The target was Regulator of ribonuclease activity A.

Target sequence: MEYNTSELCDMYLDVVDVVEPMFSNYGGCSSFGGSISTIKCFEDNGLITDVLQEDGQGKVLLVDGGGSLRRALIDGTIAELAVSNNWEGIIVYGSVRDVDALEELDIGIQALASIPVGADGNSVGEVDIPVNFGGVTFLPGDHIYADNTGIILSPEPLDIE

Starting binder sequence: DSKSEKRRRFRRALRRFLKRLKKRIKKAMELMRRAKRKGNRSAESTAREILAHLIRRFKKFARLLRELLRQQ

All structures and binding changes described here were computed, and none was observed in an experiment.

## Design 1: R24N, E49F

In the binder's first helix, Arg24 formed salt bridges with target Asp142 and Glu156 and hydrogen bonds to the backbone of Pro140 and Pro155. Glu49, in the second helix, rested on target Pro130. Modeled together, R24N and E49F appeared to impair binding. The binder sat differently, with Asn24 against target Pro130 and Leu139 and Phe49 only grazing Asn132. A short, neutral asparagine probably could not replace arginine's reach and charge, though either mutation may have contributed.

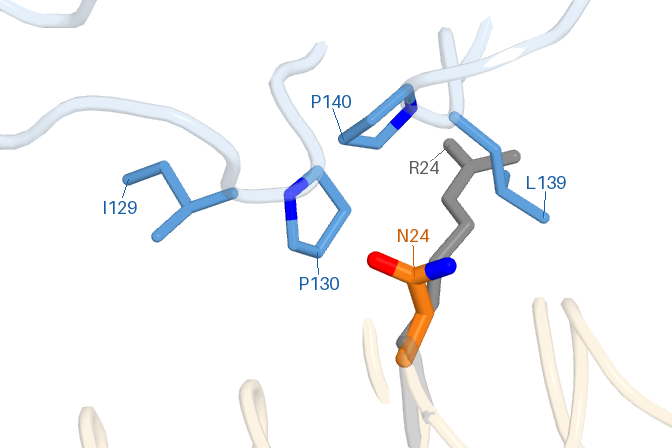
R24N near target Pro130, Leu139 and Pro140, with the old binder overlaid on the new pose (old side chain gray, new orange, target residues blue). In every panel, a dashed line is a polar contact in that particular model; only those that persist from model to model count as bonds in the text.

## Design 2: I50V, R57W

In the second helix, Ile50 touched target Pro130, while Arg57 lay on Leu139 and paired with Asp142. Carrying I50V and R57W, the binder was predicted to bind worse than the current lead, still the starting design. The pose shifted: Val50 met target Leu139, and Trp57 reached Val16, Asp17 and Leu153 through Pro155. These contacts apparently did not repay the lost salt bridges from binder positions 57 and 16.

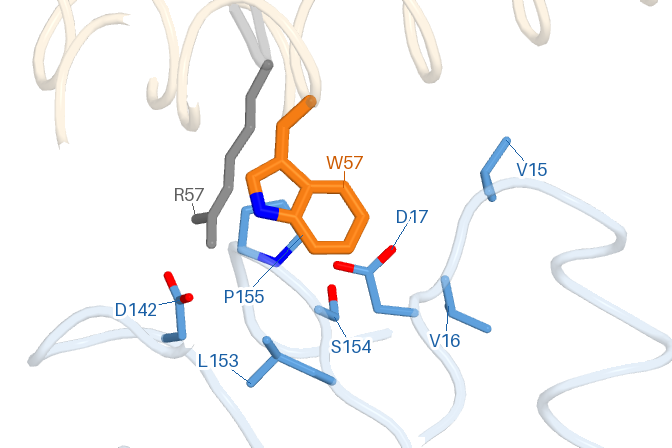
R57W with target Val16, Asp17, Asp142 and Leu153 through Pro155.

## Design 3: T46I, H53L, R57I

Binder Thr46 touched target Ile129, His53 covered Thr137 and Leu139, and Arg57 paired with Asp142. The modeled interface after T46I, H53L and R57I was plausibly far less stable. No reliable binding arrangement emerged. Removing the charge facing target Asp142 was again a suspect, but was not tested alone.

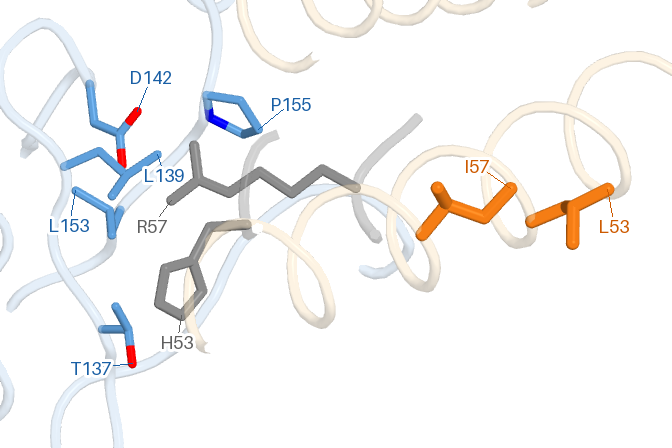
R57I and H53L near target Thr137, Leu139 and Asp142.

## Design 4: R20M, R24W

Binder Arg20 lay against target Glu156, and Arg24 bridged that residue and Asp142. According to the prediction, the R20M/R24W variant bound far worse than the current lead. It could not be placed with confidence. Two hydrophobic side chains were presumably poor partners for this acidic patch.

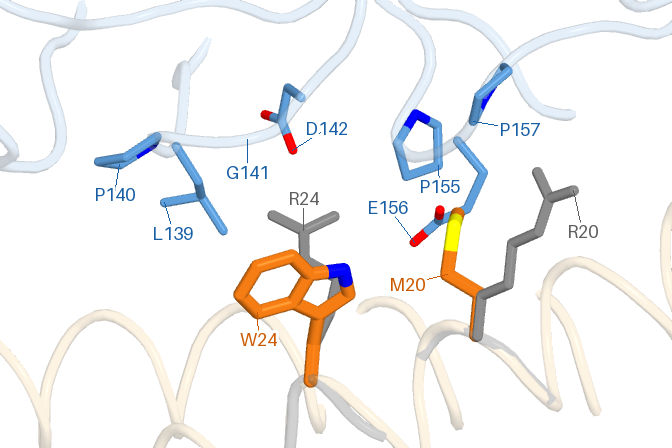
R24W and R20M, overlaid on the earlier pose, near target Asp142, Pro155 and Glu156.

## Design 5: R24H, K60R

R24H replaced the arginine paired with target Asp142 and Glu156, and K60R replaced a second-helix lysine that brushed Asp14. This variant's computed binding was weaker than the current lead's. In a shifted pose, His24 lay on target Pro130, Leu139 and Pro140 without salt bridges. Arg60 paired with target Asp17 and hydrogen-bonded to the backbone of Asp14 and Val16. The loss at position 24 plausibly outweighed those gains.

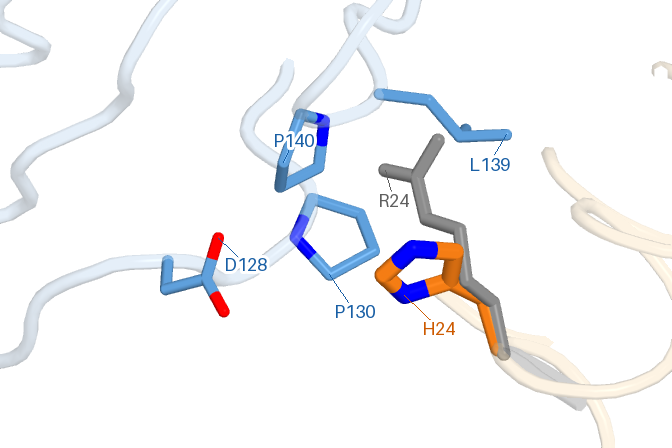
R24H near target Pro130, Leu139 and Pro140, with the old binder overlaid on the new pose.

## Design 6: R16I, R24Y, I50V

Binder Arg16 paired with target Asp159, Arg24 paired with Asp142 and Glu156, and Ile50 touched Pro130. In the model, R16I, R24Y and I50V appeared to impair binding severely. The binder's placement was uncertain. Stripping two positive charges from the helix facing the target's acidic tail was a likely cause.

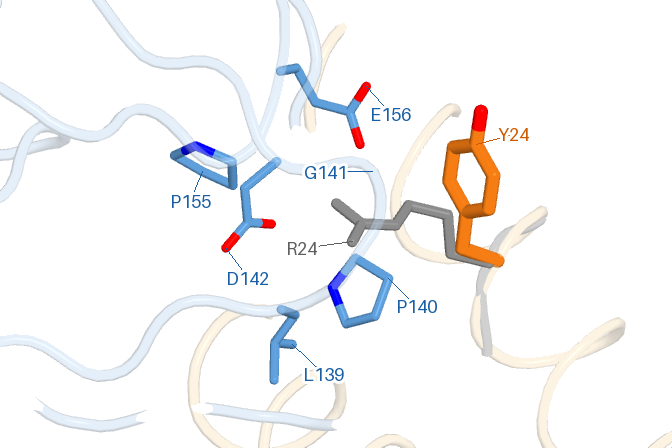
R24Y, overlaid on the earlier pose, near target Pro140, Asp142 and Glu156.

## Design 7: L21F, R24E

Binder Leu21 had no consistent target contact, while nearby Arg24 engaged target Asp142 and Glu156. With L21F and R24E, the binder was expected to bind far worse than the current lead. No dependable pose was found. Glutamate would probably repel the carboxylates that arginine had attracted, and the phenylalanine's share was unknown.

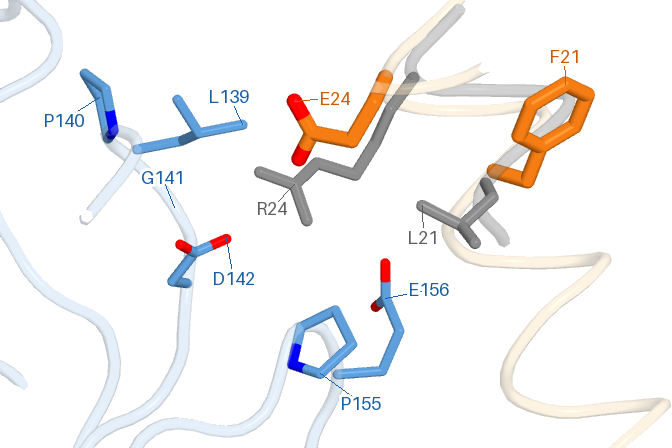
R24E and L21F, overlaid on the earlier pose, near target Asp142 and Glu156.

## Design 8: K60E

Binder Lys60 made only glancing contact with target Asp14. After K60E alone, the predicted interface was plausibly far less stable. The model settled on no clear arrangement. A negative charge near target Asp14 and Asp17 likely caused repulsion, suggesting that even a light contact can be sensitive to charge.

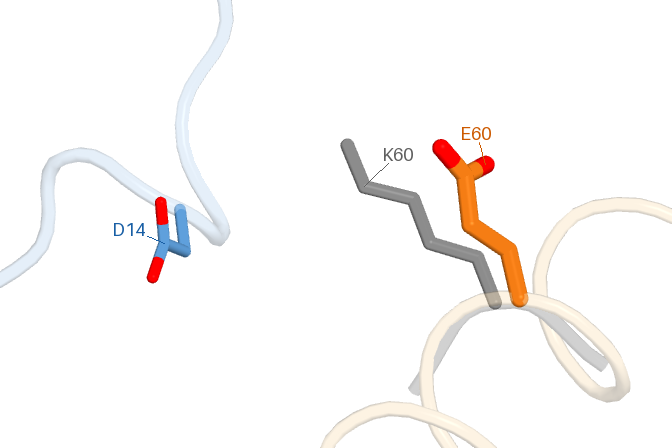
K60E, overlaid on the earlier pose, beside target Asp14.

## Design 9: F10I, K60L

Phe10, in the binder's first helix, rested on target Asp14 and Val15, and Lys60 skimmed Asp14. The prediction had the F10I/K60L variant binding far worse than the current lead. Its position on the target was unresolved. Losing the aromatic surface, the positive charge or both could have been responsible.

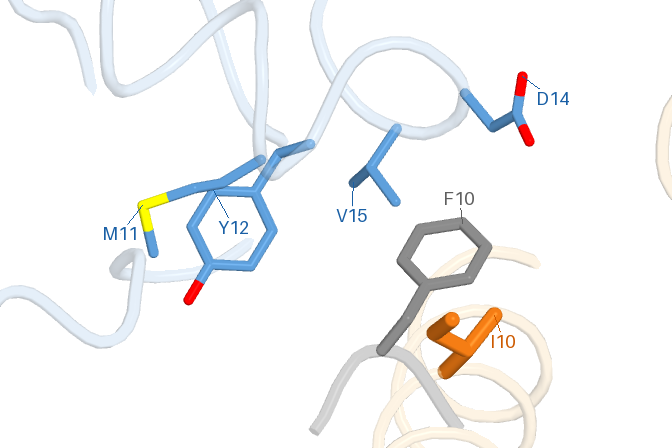
F10I near target Tyr12, Asp14 and Val15.

## Design 10: H53R, L64Y

In the second helix, His53 lay over target Thr137 and Leu139, and Leu64 touched Asp14. Predicted binding of the H53R/L64Y variant was much weaker than that of the current lead. With no trustworthy pose, there were no contacts to explain why. Added positive charge was evidently no guarantee of improvement.

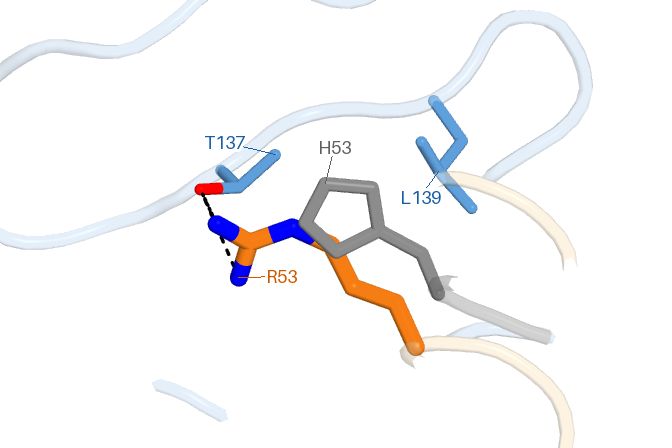
H53R near target Thr137 and Leu139.

## Design 11: R9K, R20H, E49T

Binder Arg9 paired with target Glu161, Arg20 touched Glu156, and Glu49 touched Pro130. When R9K, R20H and E49T were modeled, they appeared to impair binding. His20 hydrogen-bonded to target Glu156, but Lys9 only brushed Met11 and Glu161, and Thr49 hardly reached Pro130. Binder Phe17 also traded target Pro155 for Leu158. The shorter side chains may have loosened the fit, though none was isolated.

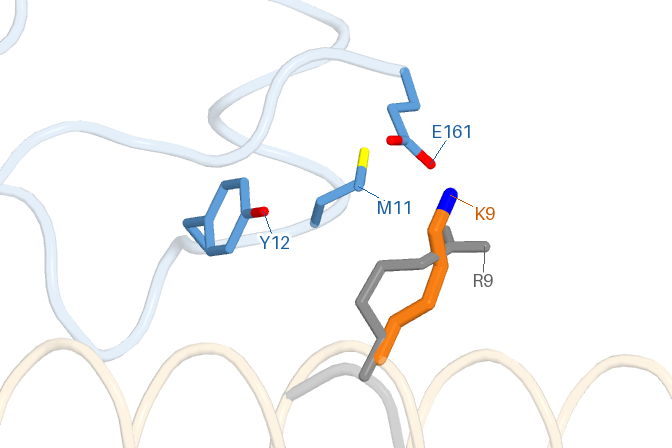
R9K near target Met11, Tyr12 and Glu161.

## Design 12: F17W

Phe17, in the first helix, sat against target Val15, Pro155 and Glu156. Carrying F17W, the binder was predicted to bind better than the current lead. Trp17 kept target Val15 and Glu156 and reached Leu158 in place of Pro155, while binder Arg20 gained Pro157. The larger ring probably covered more nonpolar surface between these target loops. This design became the current lead.

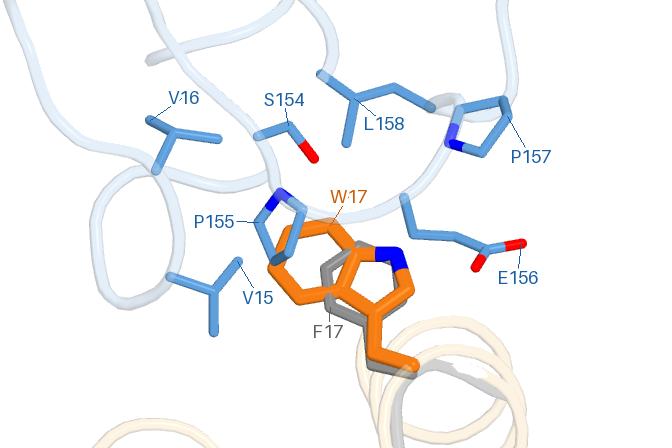
F17W with target Val15, Pro155, Glu156 and Leu158.

## Design 13: S42H, T46I, K60R

Along the current lead's second helix, Ser42 grazed target Glu126, Thr46 touched Ile129, and Lys60 hydrogen-bonded to the backbone of Asp14. The computed interface after S42H, T46I and K60R was plausibly more stable. His42 lay against target Glu126 and hydrogen-bonded to it, Ile46 gave Ile129 a nonpolar partner, and Arg60 paired with Asp17. Binder Arg57 also gained a hydrogen bond to the target Thr137 backbone.

Credit could not be divided, but the result suggested that T46I and K60R had not driven the losses in designs 3 and 5. All three mutations were carried forward.

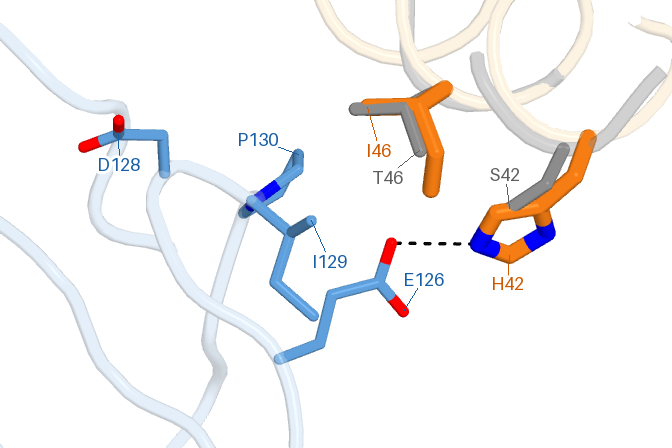
T46I and S42H near target Glu126, Ile129 and Pro130.

## Design 14: I46V, H53Y

Binder Ile46 contacted target Ile129, and His53 contacted Thr137 and Leu139. According to the prediction, the I46V/H53Y variant bound about as well as the current lead. Both new residues kept the same partners, and binder Leu21 now touched target Glu156. The substitutions probably preserved similar packing. Neither was kept.

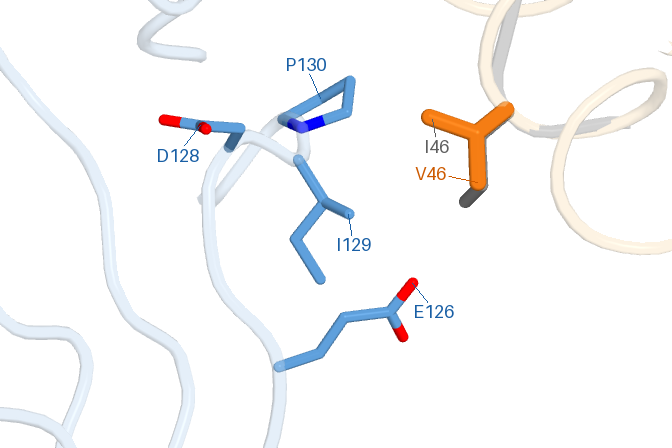
I46V near target Ile129 and Pro130.

## Design 15: A13N, R20M, E49K

Binder Ala13 lightly touched target Asp159, and Glu49 lay on Pro130. Arg20 by now paired with target Glu156 and touched Pro157. Modeled binding of the A13N/R20M/E49K variant was weaker than the current lead's. Met20 retained only packing against target Glu156, Asn13 and Lys49 made marginal contacts, and binder Leu64 left target Asp14. The lost salt bridge was one plausible cause, and the current lead stood.

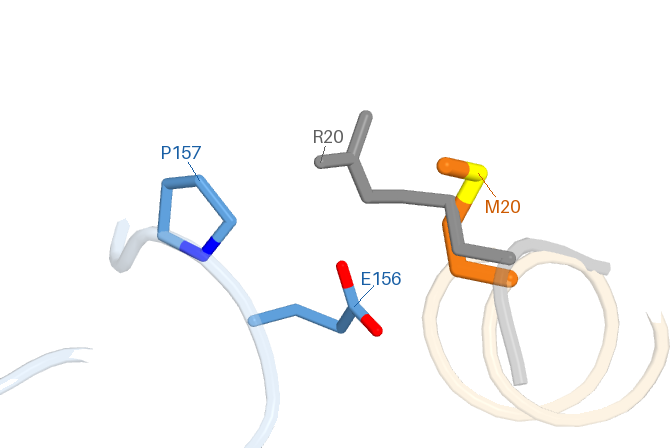
R20M beside target Glu156 and Pro157.

## Design 16: R9K, A13M

In the current lead, Arg9 only brushed target Met11 and Glu161, and Ala13 skimmed Asp159. Modeled as a pair, R9K and A13M appeared to enhance binding. Lys9 had no persistent contact, whereas Met13 nestled against target Tyr12 and Val15. Binder Trp17 gained target Pro155, although some neighboring contacts were lost, including that of Phe10 with Val15. Methionine filling nonpolar space beyond alanine's reach was the likelier explanation, but it was not tested alone. Both mutations were carried forward.

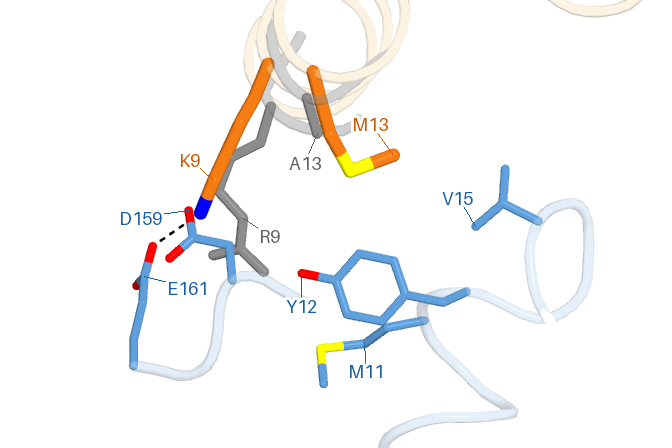
A13M and R9K near target Tyr12, Val15, Asp159 and Glu161.

## Design 17: L54Y, F61M

In the second helix, Leu54 touched target Leu139, and Phe61 touched Val15 and Pro155. With L54Y and F61M, the binder was expected to bind much like the current lead. Tyr54 stayed on target Leu139, Met61 kept only Pro155, and binder Arg24 switched its salt bridge from target Asp142 to Glu156. Both sites seemed to tolerate other largely nonpolar side chains. The pair was not retained.

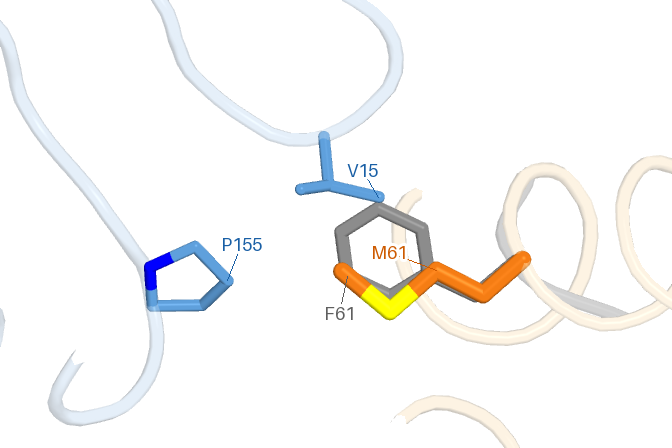
F61M beside target Val15 and Pro155.

## Design 18: H53T, E67K

Binder His53 lay on target Thr137 and Leu139, while Glu67 had no lasting target contact. The predicted interface after H53T and E67K was plausibly more stable. Thr53 touched only target Leu139, and Lys67 made no regular contact. Binder Arg60 gained a hydrogen bond to the target Val16 backbone, while Arg24 lost one to Pro155. These contacts did not clearly explain the gain, though a more positive binder may have suited the acidic target. Both mutations were kept.

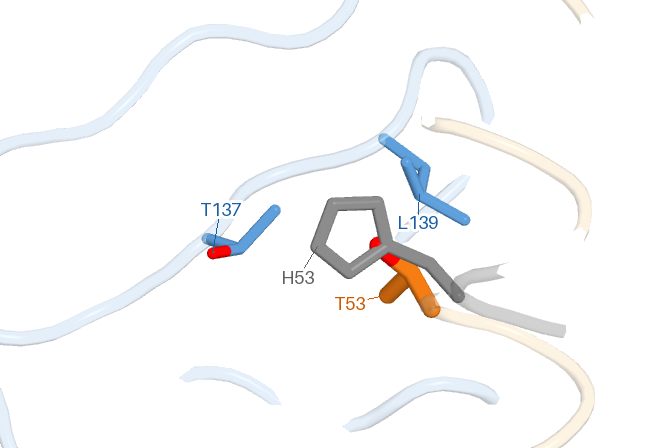
H53T beside target Thr137 and Leu139.

## Overall best

Design 18 carried R9K, A13M, F17W, S42H, T46I, H53T, K60R and E67K. It had a confidently modeled interface and was predicted to bind far better than the starting design.

Final sequence: DSKSEKRRKFRRMLRRWLKRLKKRIKKAMELMRRAKRKGNRHAESIAREILATLIRRFKRFARLLRKLLRQQ

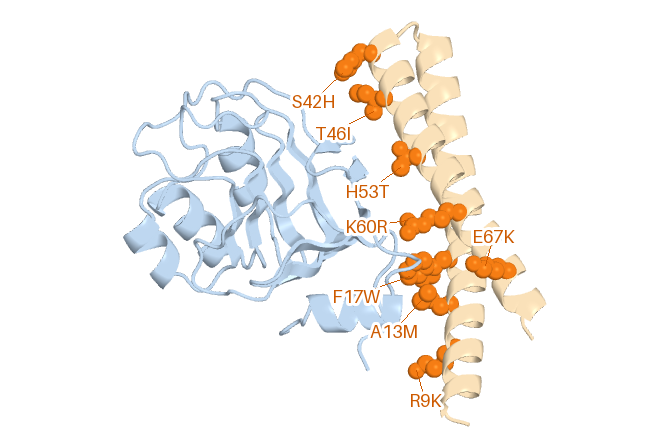
The whole final complex, with the target pale blue, the binder pale orange and side chains that differ from the start as orange spheres.

## What the predictions favored

The predictions favored positive side chains facing the target's carboxylates. In the final model, binder Arg24 and Arg57 paired with target Asp142, Arg20 with Glu156, Arg60 with Asp17, and Lys9 with Asp159. Every design that replaced Arg20, Arg24 or Arg57 fared worse, although each included other mutations.

Between these charges, the predictions favored nonpolar packing. Binder Phe10, Met13, Trp17 and Phe61 together covered target Tyr12, Val15, Pro155 and Leu158, with tryptophan at 17 the only gain traced to a single mutation. Binder Ile50, Thr53 and Leu54 gathered around target Leu139. Ile46 met target Ile129, with His42 nearby as a hydrogen-bonding partner for Glu126. Positions 46, 53, 54 and 61 allowed some variation.

The clearest thing to avoid was a negative charge at binder position 60. The predictions also argued against trading the interface arginines for neutral or acidic residues, even when new packing appeared. More tentatively, they favored keeping Glu49, which touched target Pro130 and hydrogen-bonded to Asn132, since every design that replaced it was predicted to bind less well.